# Mutational analysis of an antibody Fv against a RelE/ParE family toxin

The target was a type II toxin-antitoxin system RelE/ParE family toxin from Pseudomonadota.

Target sequence: MPRVDLTHDADDDLEKIFDHLARFDAKNAAAKVREIHRELSVLAQSPMIGRPLSGDIRELLIGKRPHGYTARYRYTRGGIVLILSIRSQRQG

Starting Fv, numbered sequentially along each chain: VH: QVQLQQSGAELVKPGASVKLSCKASGYAFNYYRIHWVKQRPGQGLEWIGEILPSLGAANYNQIFEGKATLTVDKSSTTAYLQLSSLTSEDSAVYYCARTDNEEGHLDYWGQGTSVTVSS VL: DIVMTQSPSSLTVTAGEKVTMTCKSSQSLLNKDTGANLLTWYQQIPGQPPKLLIYWASTRHSGVPDRFTGSGSGTDFTLTISSVQAEDLAVYYCQNILSLPLTFGVGTKLELK

Predicted structure:
């Protein structure tokens, strides 16, 4: 079973995303969080699918701009997908 | 320095439950997985499962599903292993160990807790 | 589940001899994306918890003497002790860290004459 771990910062980012969306539409917030989790789970099977950025950091696009998200992550030598941040593409 | 301090030996009766503790210090507890490993007297090592404290999410070896329950208390930086419906087969030393989150191996181990199941 | 098969089950040797023991996995432990073989060796001295000896098949953990060498790839791995010393009396375990469950081999017991 592949392991995908969130850093402290990524954990905080996801909470902020949920809280922001829930102020406008709780149903949409829950659906979007499920979409993000689903997309992150793809990295467990295909950790190299994100585009390379700088060093060993990769970027996974979730959904379409400007309404999607960008996850930045590392695939460690020990076989762990470490999620570094999750940002709204509109924050950009 | 990283330390994993396990609770003391347990003498328990068949059919009971027991909850073992593993107190972590010297690192960011929430973001490193804790594993539990069983070793019966004179036998090898068996992987029970792992838990990521930040999410409280556990993965189990299927042979321990229904027997073992992994939990954490983030405020006390303590991981727990609960064993239910104890039989003599559960008499063993139980270790906790930490995963290095870059390298994937078990780099720090607790001293072990002996559980003896007898009537 | 990945089955880890260690051989031999025990070894009795004279101090100073070279010792070789093997670990075979039922599936490759090569992470094709990183090139690392996700196989770990532990040493367990009687009465002590296991301790990390070698990771990624061939990288010695800090403080491990040079006489310990890990080698191999894919499904076939070897732990070699070039000149066995008295303190090496232990059981040696390999572990799959590629995929859950993170299974151990049954161990190789090293004894001295």
């Amino acid at each position: 079973m592949p392991r995908v771990d969130l850093t402290h910062d990524a954990d905080d980012d996801l909470e902020k995303i949920f809280d922001h969306l829930a102020r406008f539409d709780a149903k949409n917030a829950a659906a979007k969080v499920r979409e993000i989790h689903r997309e992150l789970s793809v990295l467990a099977q295909s950790p190299m699918i994100g585009r390379p950025l700088s060093g060993d950091i990769r970027e996974l696009l979730i959904g379409k701009r400007p309404h999607g998200y960008t996850a930045r992550y590392r695939y460690t030598r020990g076989g762990i997908v470490l999620i570094l941040s999750i940002r709204s593409q509109r924050q950009g | 320095q990283v330390q994993l301090q396990q609770s003391g030996a347990e003498l328990v009766k068949p059919g009971a439950s027991v909850k073992l503790s593993c107190k972590a210090s010297g690192y960011a507890f929430n973001y490193y997985r804790i594993h539990w490993v069983k070793q019966r007297p004179g036998q090898g090592l068996e992987w029970i499962g792992e838990i990521l404290p930040s999410l409280g999410a556990a993965n189990y070896n299927q042979i321990f599903e229904g027997k073992a329950t992994l939990t954490v208390d983030k405020s006390s930086t303590t991981a727990y292993l609960q064993l239910s419906s104890l039989t003599s087969e559960d008499s063993a030393v139980y270790y906790c160990a930490r995963t290095d989150n870059e390298e994937g191996h078990l780099d720090y181990w607790g001293q072990g807790t002996s559980v003896t199941v007898s009537s | 589940d990945i089955v880890m098969t260690q051989s031999p089950s025990s070894l009795t040797v004279t101090a100073g001899e070279k010792v070789t023991m093997t670990c075979k996995s039922s599936q490759s432990l090569l992470n094709k994306d990183t090139g690392a073989n996700l196989l770990t060796w532990y040493q367990q001295i009687p009465g002590q918890p296991p301790k990390l000896l070698i990771y990624w098949a061939s990288t010695r953990h800090s403080g491990v003497p040079d006489r310990f060498t890990g080698s191999g790839s894919g499904t076939d791995f070897t732990l070699t002790i070039s000149s066995v010393q008295a303190e090496d009396l232990a059981v040696y375990y390999c572990q799959n860290i590629l995929s859950l469950p993170l299974t151990f081999g049954v161990g190789t017991k090293l004894e001295l004459k």

All structures and binding effects described here were computed and would need experimental confirmation.

## CDR-H2 and the target's N-terminal segment

The first trial introduced VH L52F, replacing a leucine that lay against target Asp5. Once this mutation was made, the binder was predicted to grip the target far more tightly than the starting design, and the variant became the current lead. VH Phe52 reached both Asp5 and Leu6 of the target, suggesting that the ring covered this loop more fully. VH Asn101 also gained contact with target Leu82 and took over from VH Glu102 in a backbone hydrogen bond to target Thr76.

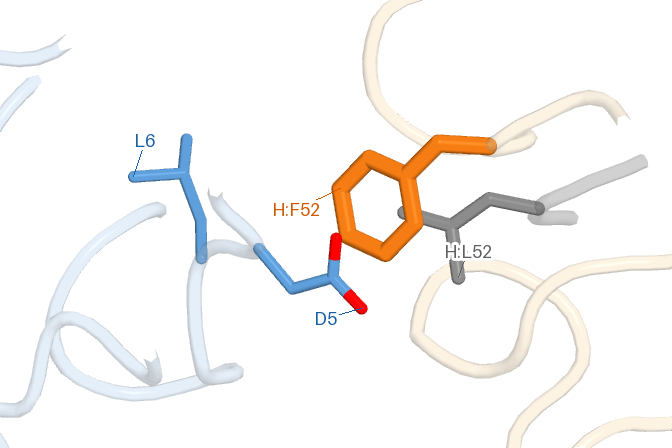
VH L52F beside target Asp5 and Leu6, with the old side chain gray, the new one orange and target residues blue. Only one of the repeated predictions is pictured each time, with dashes for its possible hydrogen bonds; the discussion ignores those that don't recur across predictions.

## CDR-L1, CDR-H3 and the turn around target Gly78

VL T34I altered a threonine resting on target Tyr75 and Arg77. The mutation was likely a setback. Isoleucine kept both contacts, but VH Phe52 lost target Leu6 and VH Asn101 lost target Leu82, so the extra bulk may have shifted the whole Fv.

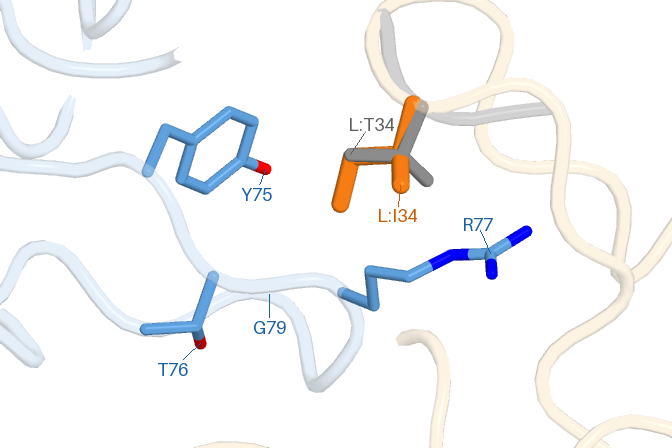
VL T34I with target Tyr75, Thr76, Arg77 and Gly79.

VH N101D placed a charge on the residue that touched target Thr76 and Leu82. When assessed, the modelled binder underperformed the current lead. Aspartate retained the backbone bond and met target Ile80 instead of Leu82, but it lay near target Asp5, where the two negative charges probably repelled.

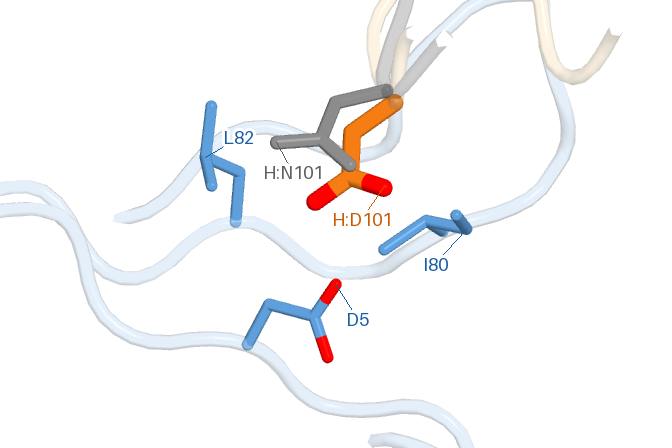
VH N101D with target Asp5, Ile80 and Leu82.

VH E102W replaced a glutamate that formed a salt bridge with target Arg74, touched target Thr76 and bonded backbone to backbone with target Gly78. In this variant, the predicted hold on the target was much weaker. No reliable binding arrangement emerged, so new contacts could not be assigned. Losing the charge pair while adding a large ring was a plausible cause.

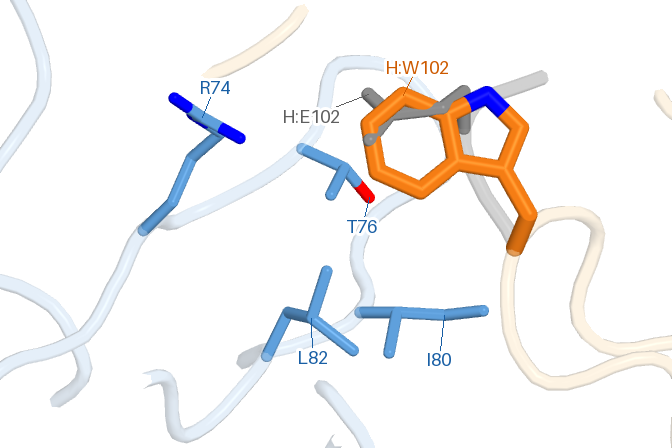
VH E102W with target Arg74, Thr76, Ile80 and Leu82.

VL L38I changed the branching of a leucine seated against target Gly78. Owing to this mutation, the modelled complex weakened greatly. Isoleucine only grazed target Arg77 and Gly78, and VH Asn101 lost both its contacts, ceding the bond with target Thr76 to VH Glu102. Because glycine offers only backbone as a surface, close packing probably depended on leucine's shape.

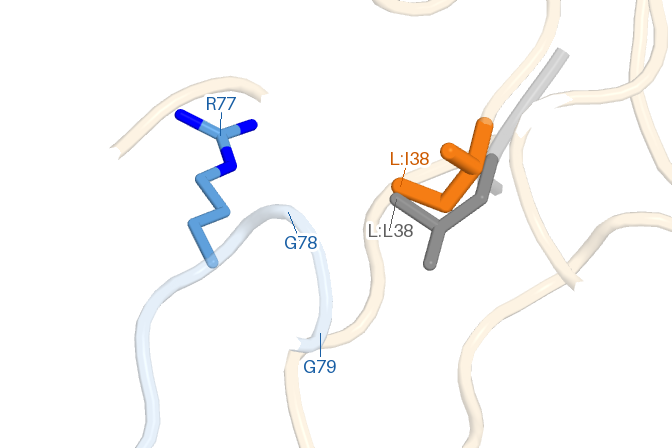
VL L38I with target Arg77, Gly78 and Gly79.

VH E103M exchanged a glutamate that scarcely reached target Gly78. Against the current lead, the variant lost on predicted affinity. Methionine was equally peripheral. Elsewhere, hydrogen bonds formed to target Thr76 and Arg77, while some packing on target Arg3, Leu6 and Leu82 disappeared. The local contacts did not explain the result.

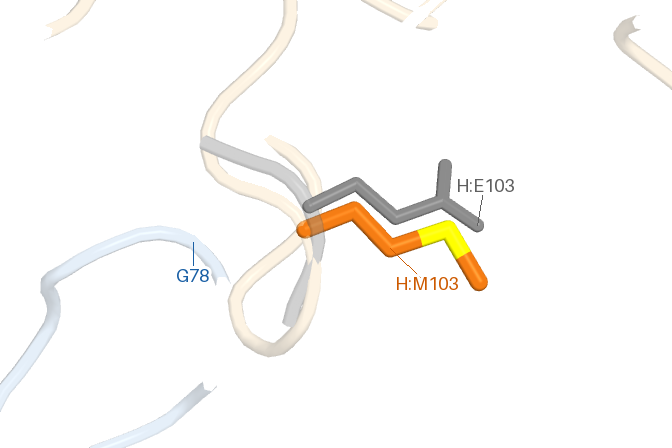
VH E103M with target Gly78.

VL T34E returned to the threonine beside target Tyr75 and Arg77. With glutamate in place, the binder was expected to grip far more loosely than the current lead, and it could not be placed on the target with confidence. Together with the isoleucine trial, this suggested that a small side chain mattered more than a charge complementary to target Arg77.

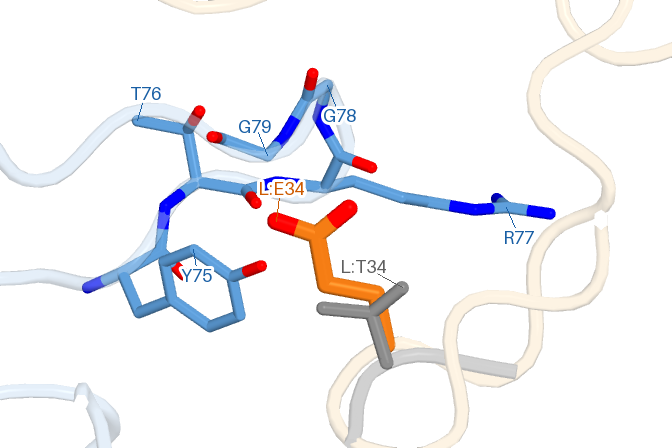
VL T34E, laid onto the earlier design's pose, with target Tyr75 through Gly79.

VH E102T substituted a short, neutral residue for the glutamate paired with target Arg74. This was likely a major setback. Threonine kept the backbone bond to target Gly78 and added one to target Thr76, but the salt bridge vanished, as did both VH Asn101 contacts. Since small and large replacements both fared badly, the charge appeared to be the important feature.

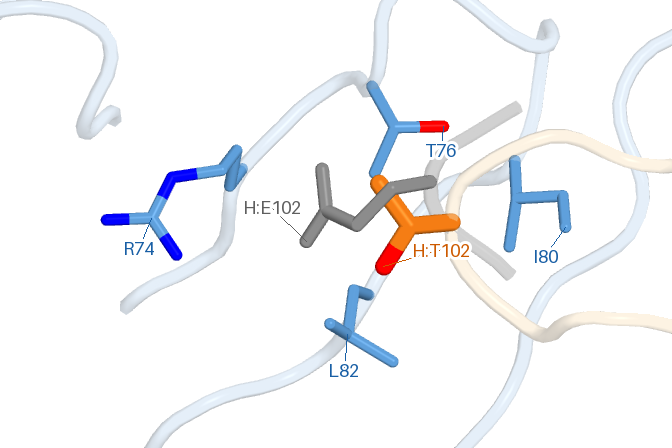
VH E102T with target Arg74, Thr76, Ile80 and Leu82.

## The VH loops across the target's N-terminal segment and neighbouring strand

VH R33K replaced an arginine that formed a salt bridge with target Asp5, bonded to the backbone of target Pro2 and lay against the like-charged target Arg3. On assessment, the modelled binder fell far short of the current lead, and its position on the target was uncertain. Charge alone seemed insufficient, perhaps because lysine lacks arginine's flat guanidinium group, which can bridge several partners.

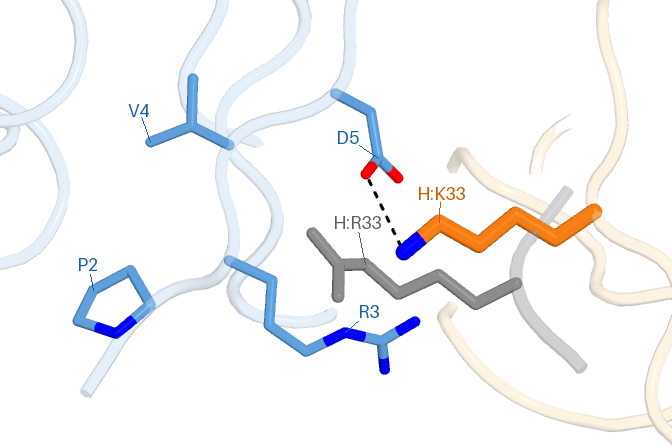
VH R33K with target Pro2, Arg3, Val4 and Asp5.

VH N101P revisited the asparagine contacting target Thr76 and Leu82. In this variant, the computed hold on the target was stronger, and the mutation joined VH L52F in the current lead. Proline preserved the backbone bond, lost the contact with target Leu82 and added none. Its ring may instead have restrained CDR-H3 in a suitable conformation.

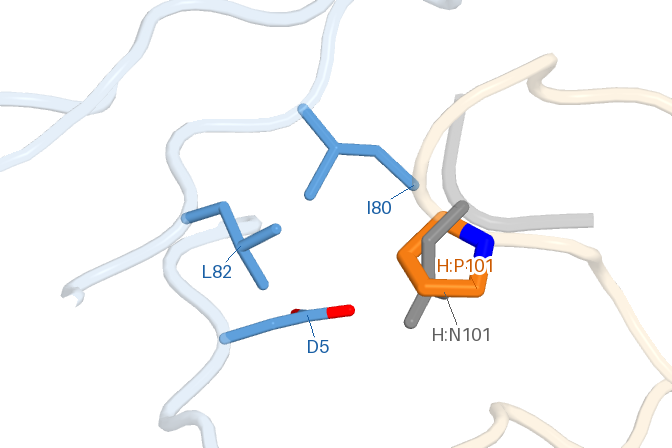
VH N101P with target Asp5, Ile80 and Leu82.

The next trial combined VH Y31R and VH N59Q. The tyrosine had covered target Thr7, His8 and Asp11, hydrogen bonding to the last, while the asparagine had touched target Met1 and bonded to its backbone. Owing to the pair, the modelled complex weakened sharply. VH Arg31 retained only target His8, and VH Gln59 merely brushed target Met1 and Pro2. The losses at either site could have been responsible.

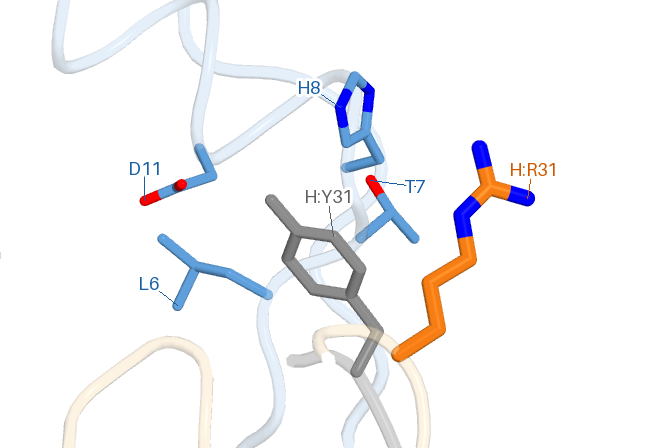
VH Y31R with target Leu6, Thr7, His8 and Asp11.

VH S54V and VH T99F together replaced small polar residues in marginal contact with target Asp11 and Ile80, respectively. Against the current lead, the variant won on predicted affinity, and both mutations were carried forward. VH Val54 now rested against target Asp11, and VH Phe99 against target Ile80. The added nonpolar bulk probably filled gaps, although the two contributions could not be separated.

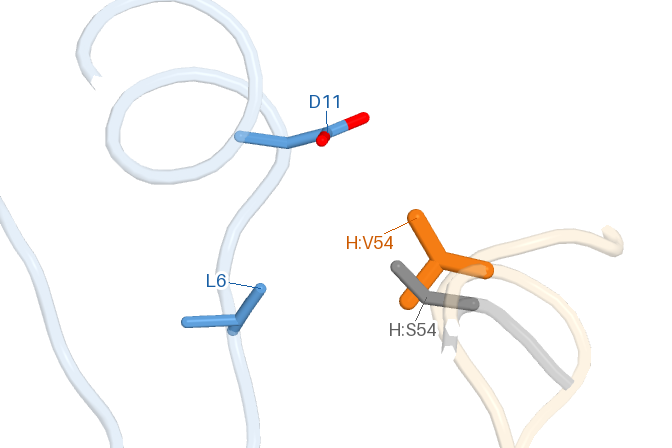
VH S54V with target Leu6 and Asp11.

VH P101W was paired with VH E103Q. The proline bonded to target Thr76 and by now touched target Ile80, whereas the glutamate only skimmed target Gly78. Once both mutations were made, the predicted grip was far looser than that of the current lead. Tryptophan kept proline's contacts and added target Leu82, and glutamine remained peripheral, so contacts offered no explanation. Lost loop rigidity, lost charge or both may have mattered.

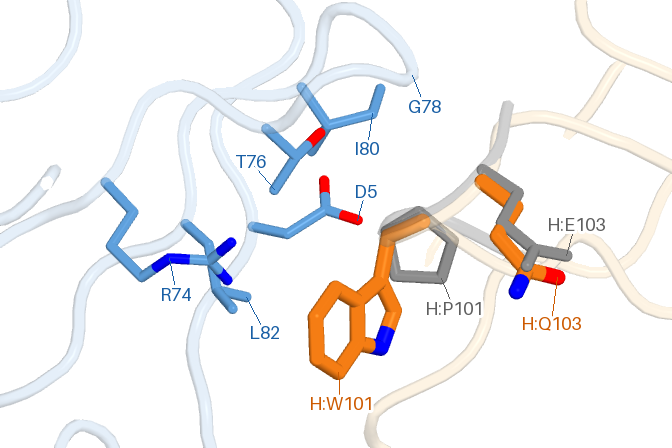
VH P101W and VH E103Q with target Asp5, Arg74, Thr76, Gly78, Ile80 and Leu82.

## The surface from target Met1 to Asp11

VH Y31F and VH E50Y removed, respectively, the hydroxyl of the tyrosine bonded to target Asp11 and the carboxylate paired with target Arg3. The combination was likely a severe setback. VH Phe31 kept its packing without the hydrogen bond, VH Tyr50 found no consistent partner, and VL Leu100 lost target Arg3. The missing polar interactions were the probable cause, though neither mutation was tested alone.

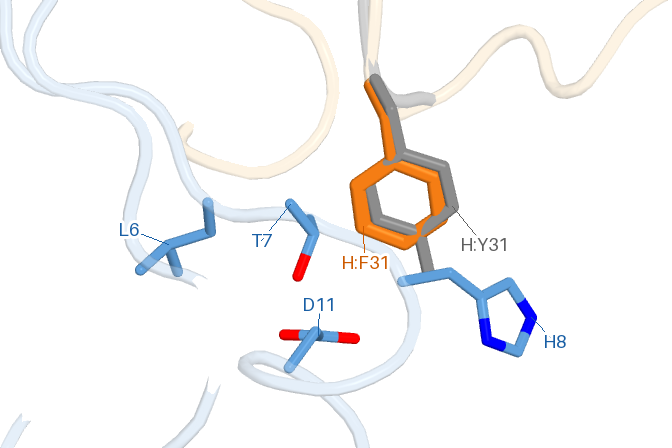
VH Y31F with target Leu6, Thr7, His8 and Asp11.

VL L100F enlarged the leucine lying against target Arg3. When assessed, the modelled binder performed below the current lead. Phenylalanine kept that contact, and CDR-H3 gained packing on target Arg3 and Leu82. However, VH Asn59 released target Met1 and VH Glu102 lost its backbone bond to target Gly78, suggesting that the ring was accommodated at the expense of hydrogen bonds.

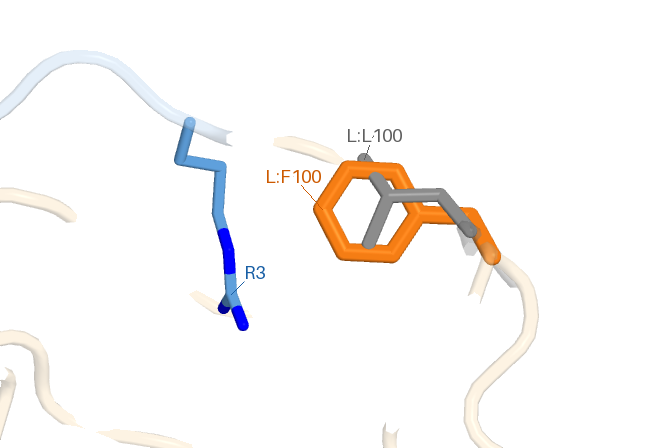
VL L100F with target Arg3.

VH F52Y added a hydroxyl to the ring covering target Asp5 and Leu6. In this variant, the predicted hold on the target was weaker. Tyrosine stayed against target Asp5 but traded packing on target Leu6 for a hydrogen bond to its backbone. That bond may not have repaid the lost packing and the cost of stripping water from the hydroxyl.

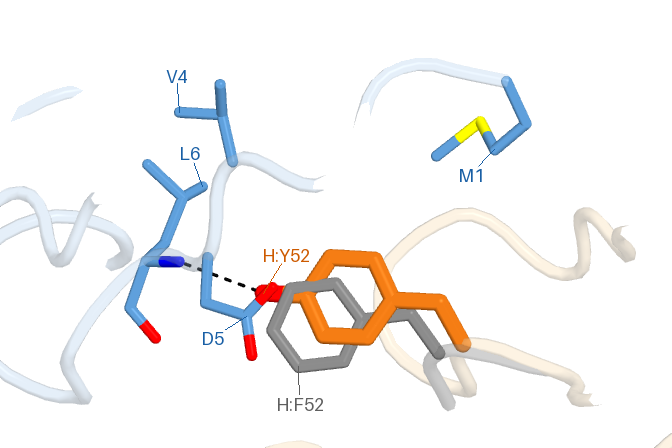
VH F52Y with target Met1, Val4, Asp5 and Leu6.

## The interface as a whole

The best design carried VH L52F, S54V, T99F and N101P with an unchanged VL, and was predicted to bind far better than the starting Fv.

Final sequence: VH: QVQLQQSGAELVKPGASVKLSCKASGYAFNYYRIHWVKQRPGQGLEWIGEIFPVLGAANYNQIFEGKATLTVDKSSTTAYLQLSSLTSEDSAVYYCARFDPEEGHLDYWGQGTSVTVSS VL: DIVMTQSPSSLTVTAGEKVTMTCKSSQSLLNKDTGANLLTWYQQIPGQPPKLLIYWASTRHSGVPDRFTGSGSGTDFTLTISSVQAEDLAVYYCQNILSLPLTFGVGTKLELK

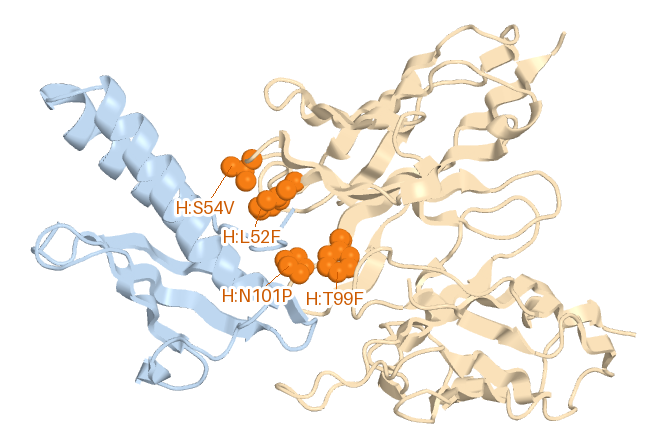
The final complex, with the target pale blue, the binder pale orange and side chains that differ from the start as orange spheres.

The predictions favored a binder that preserved the salt bridges of VH Arg33 to target Asp5 and VH Glu102 to target Arg74. On the less direct evidence of paired mutations, they also favored VH Glu50 opposite target Arg3, and hydrogen bonds from VH Tyr31 and VH Asn59 to target Asp11 and Met1. Around these polar anchors, they preferred phenylalanine at VH 52 over target Asp5 and Leu6, proline at VH 101, and the nonpolar combination of VH Val54 and VH Phe99. The turn around target Gly78 was best matched by a compact threonine at VL 34 and leucine at VL 38.

The predictions argued against shortening or neutralizing the charged anchors, placing an acid near target Asp5, adding a hydroxyl at VH 52, or enlarging VL Thr34 or VL Leu100. They also favored retaining VH Glu103, despite how little of the target it touched.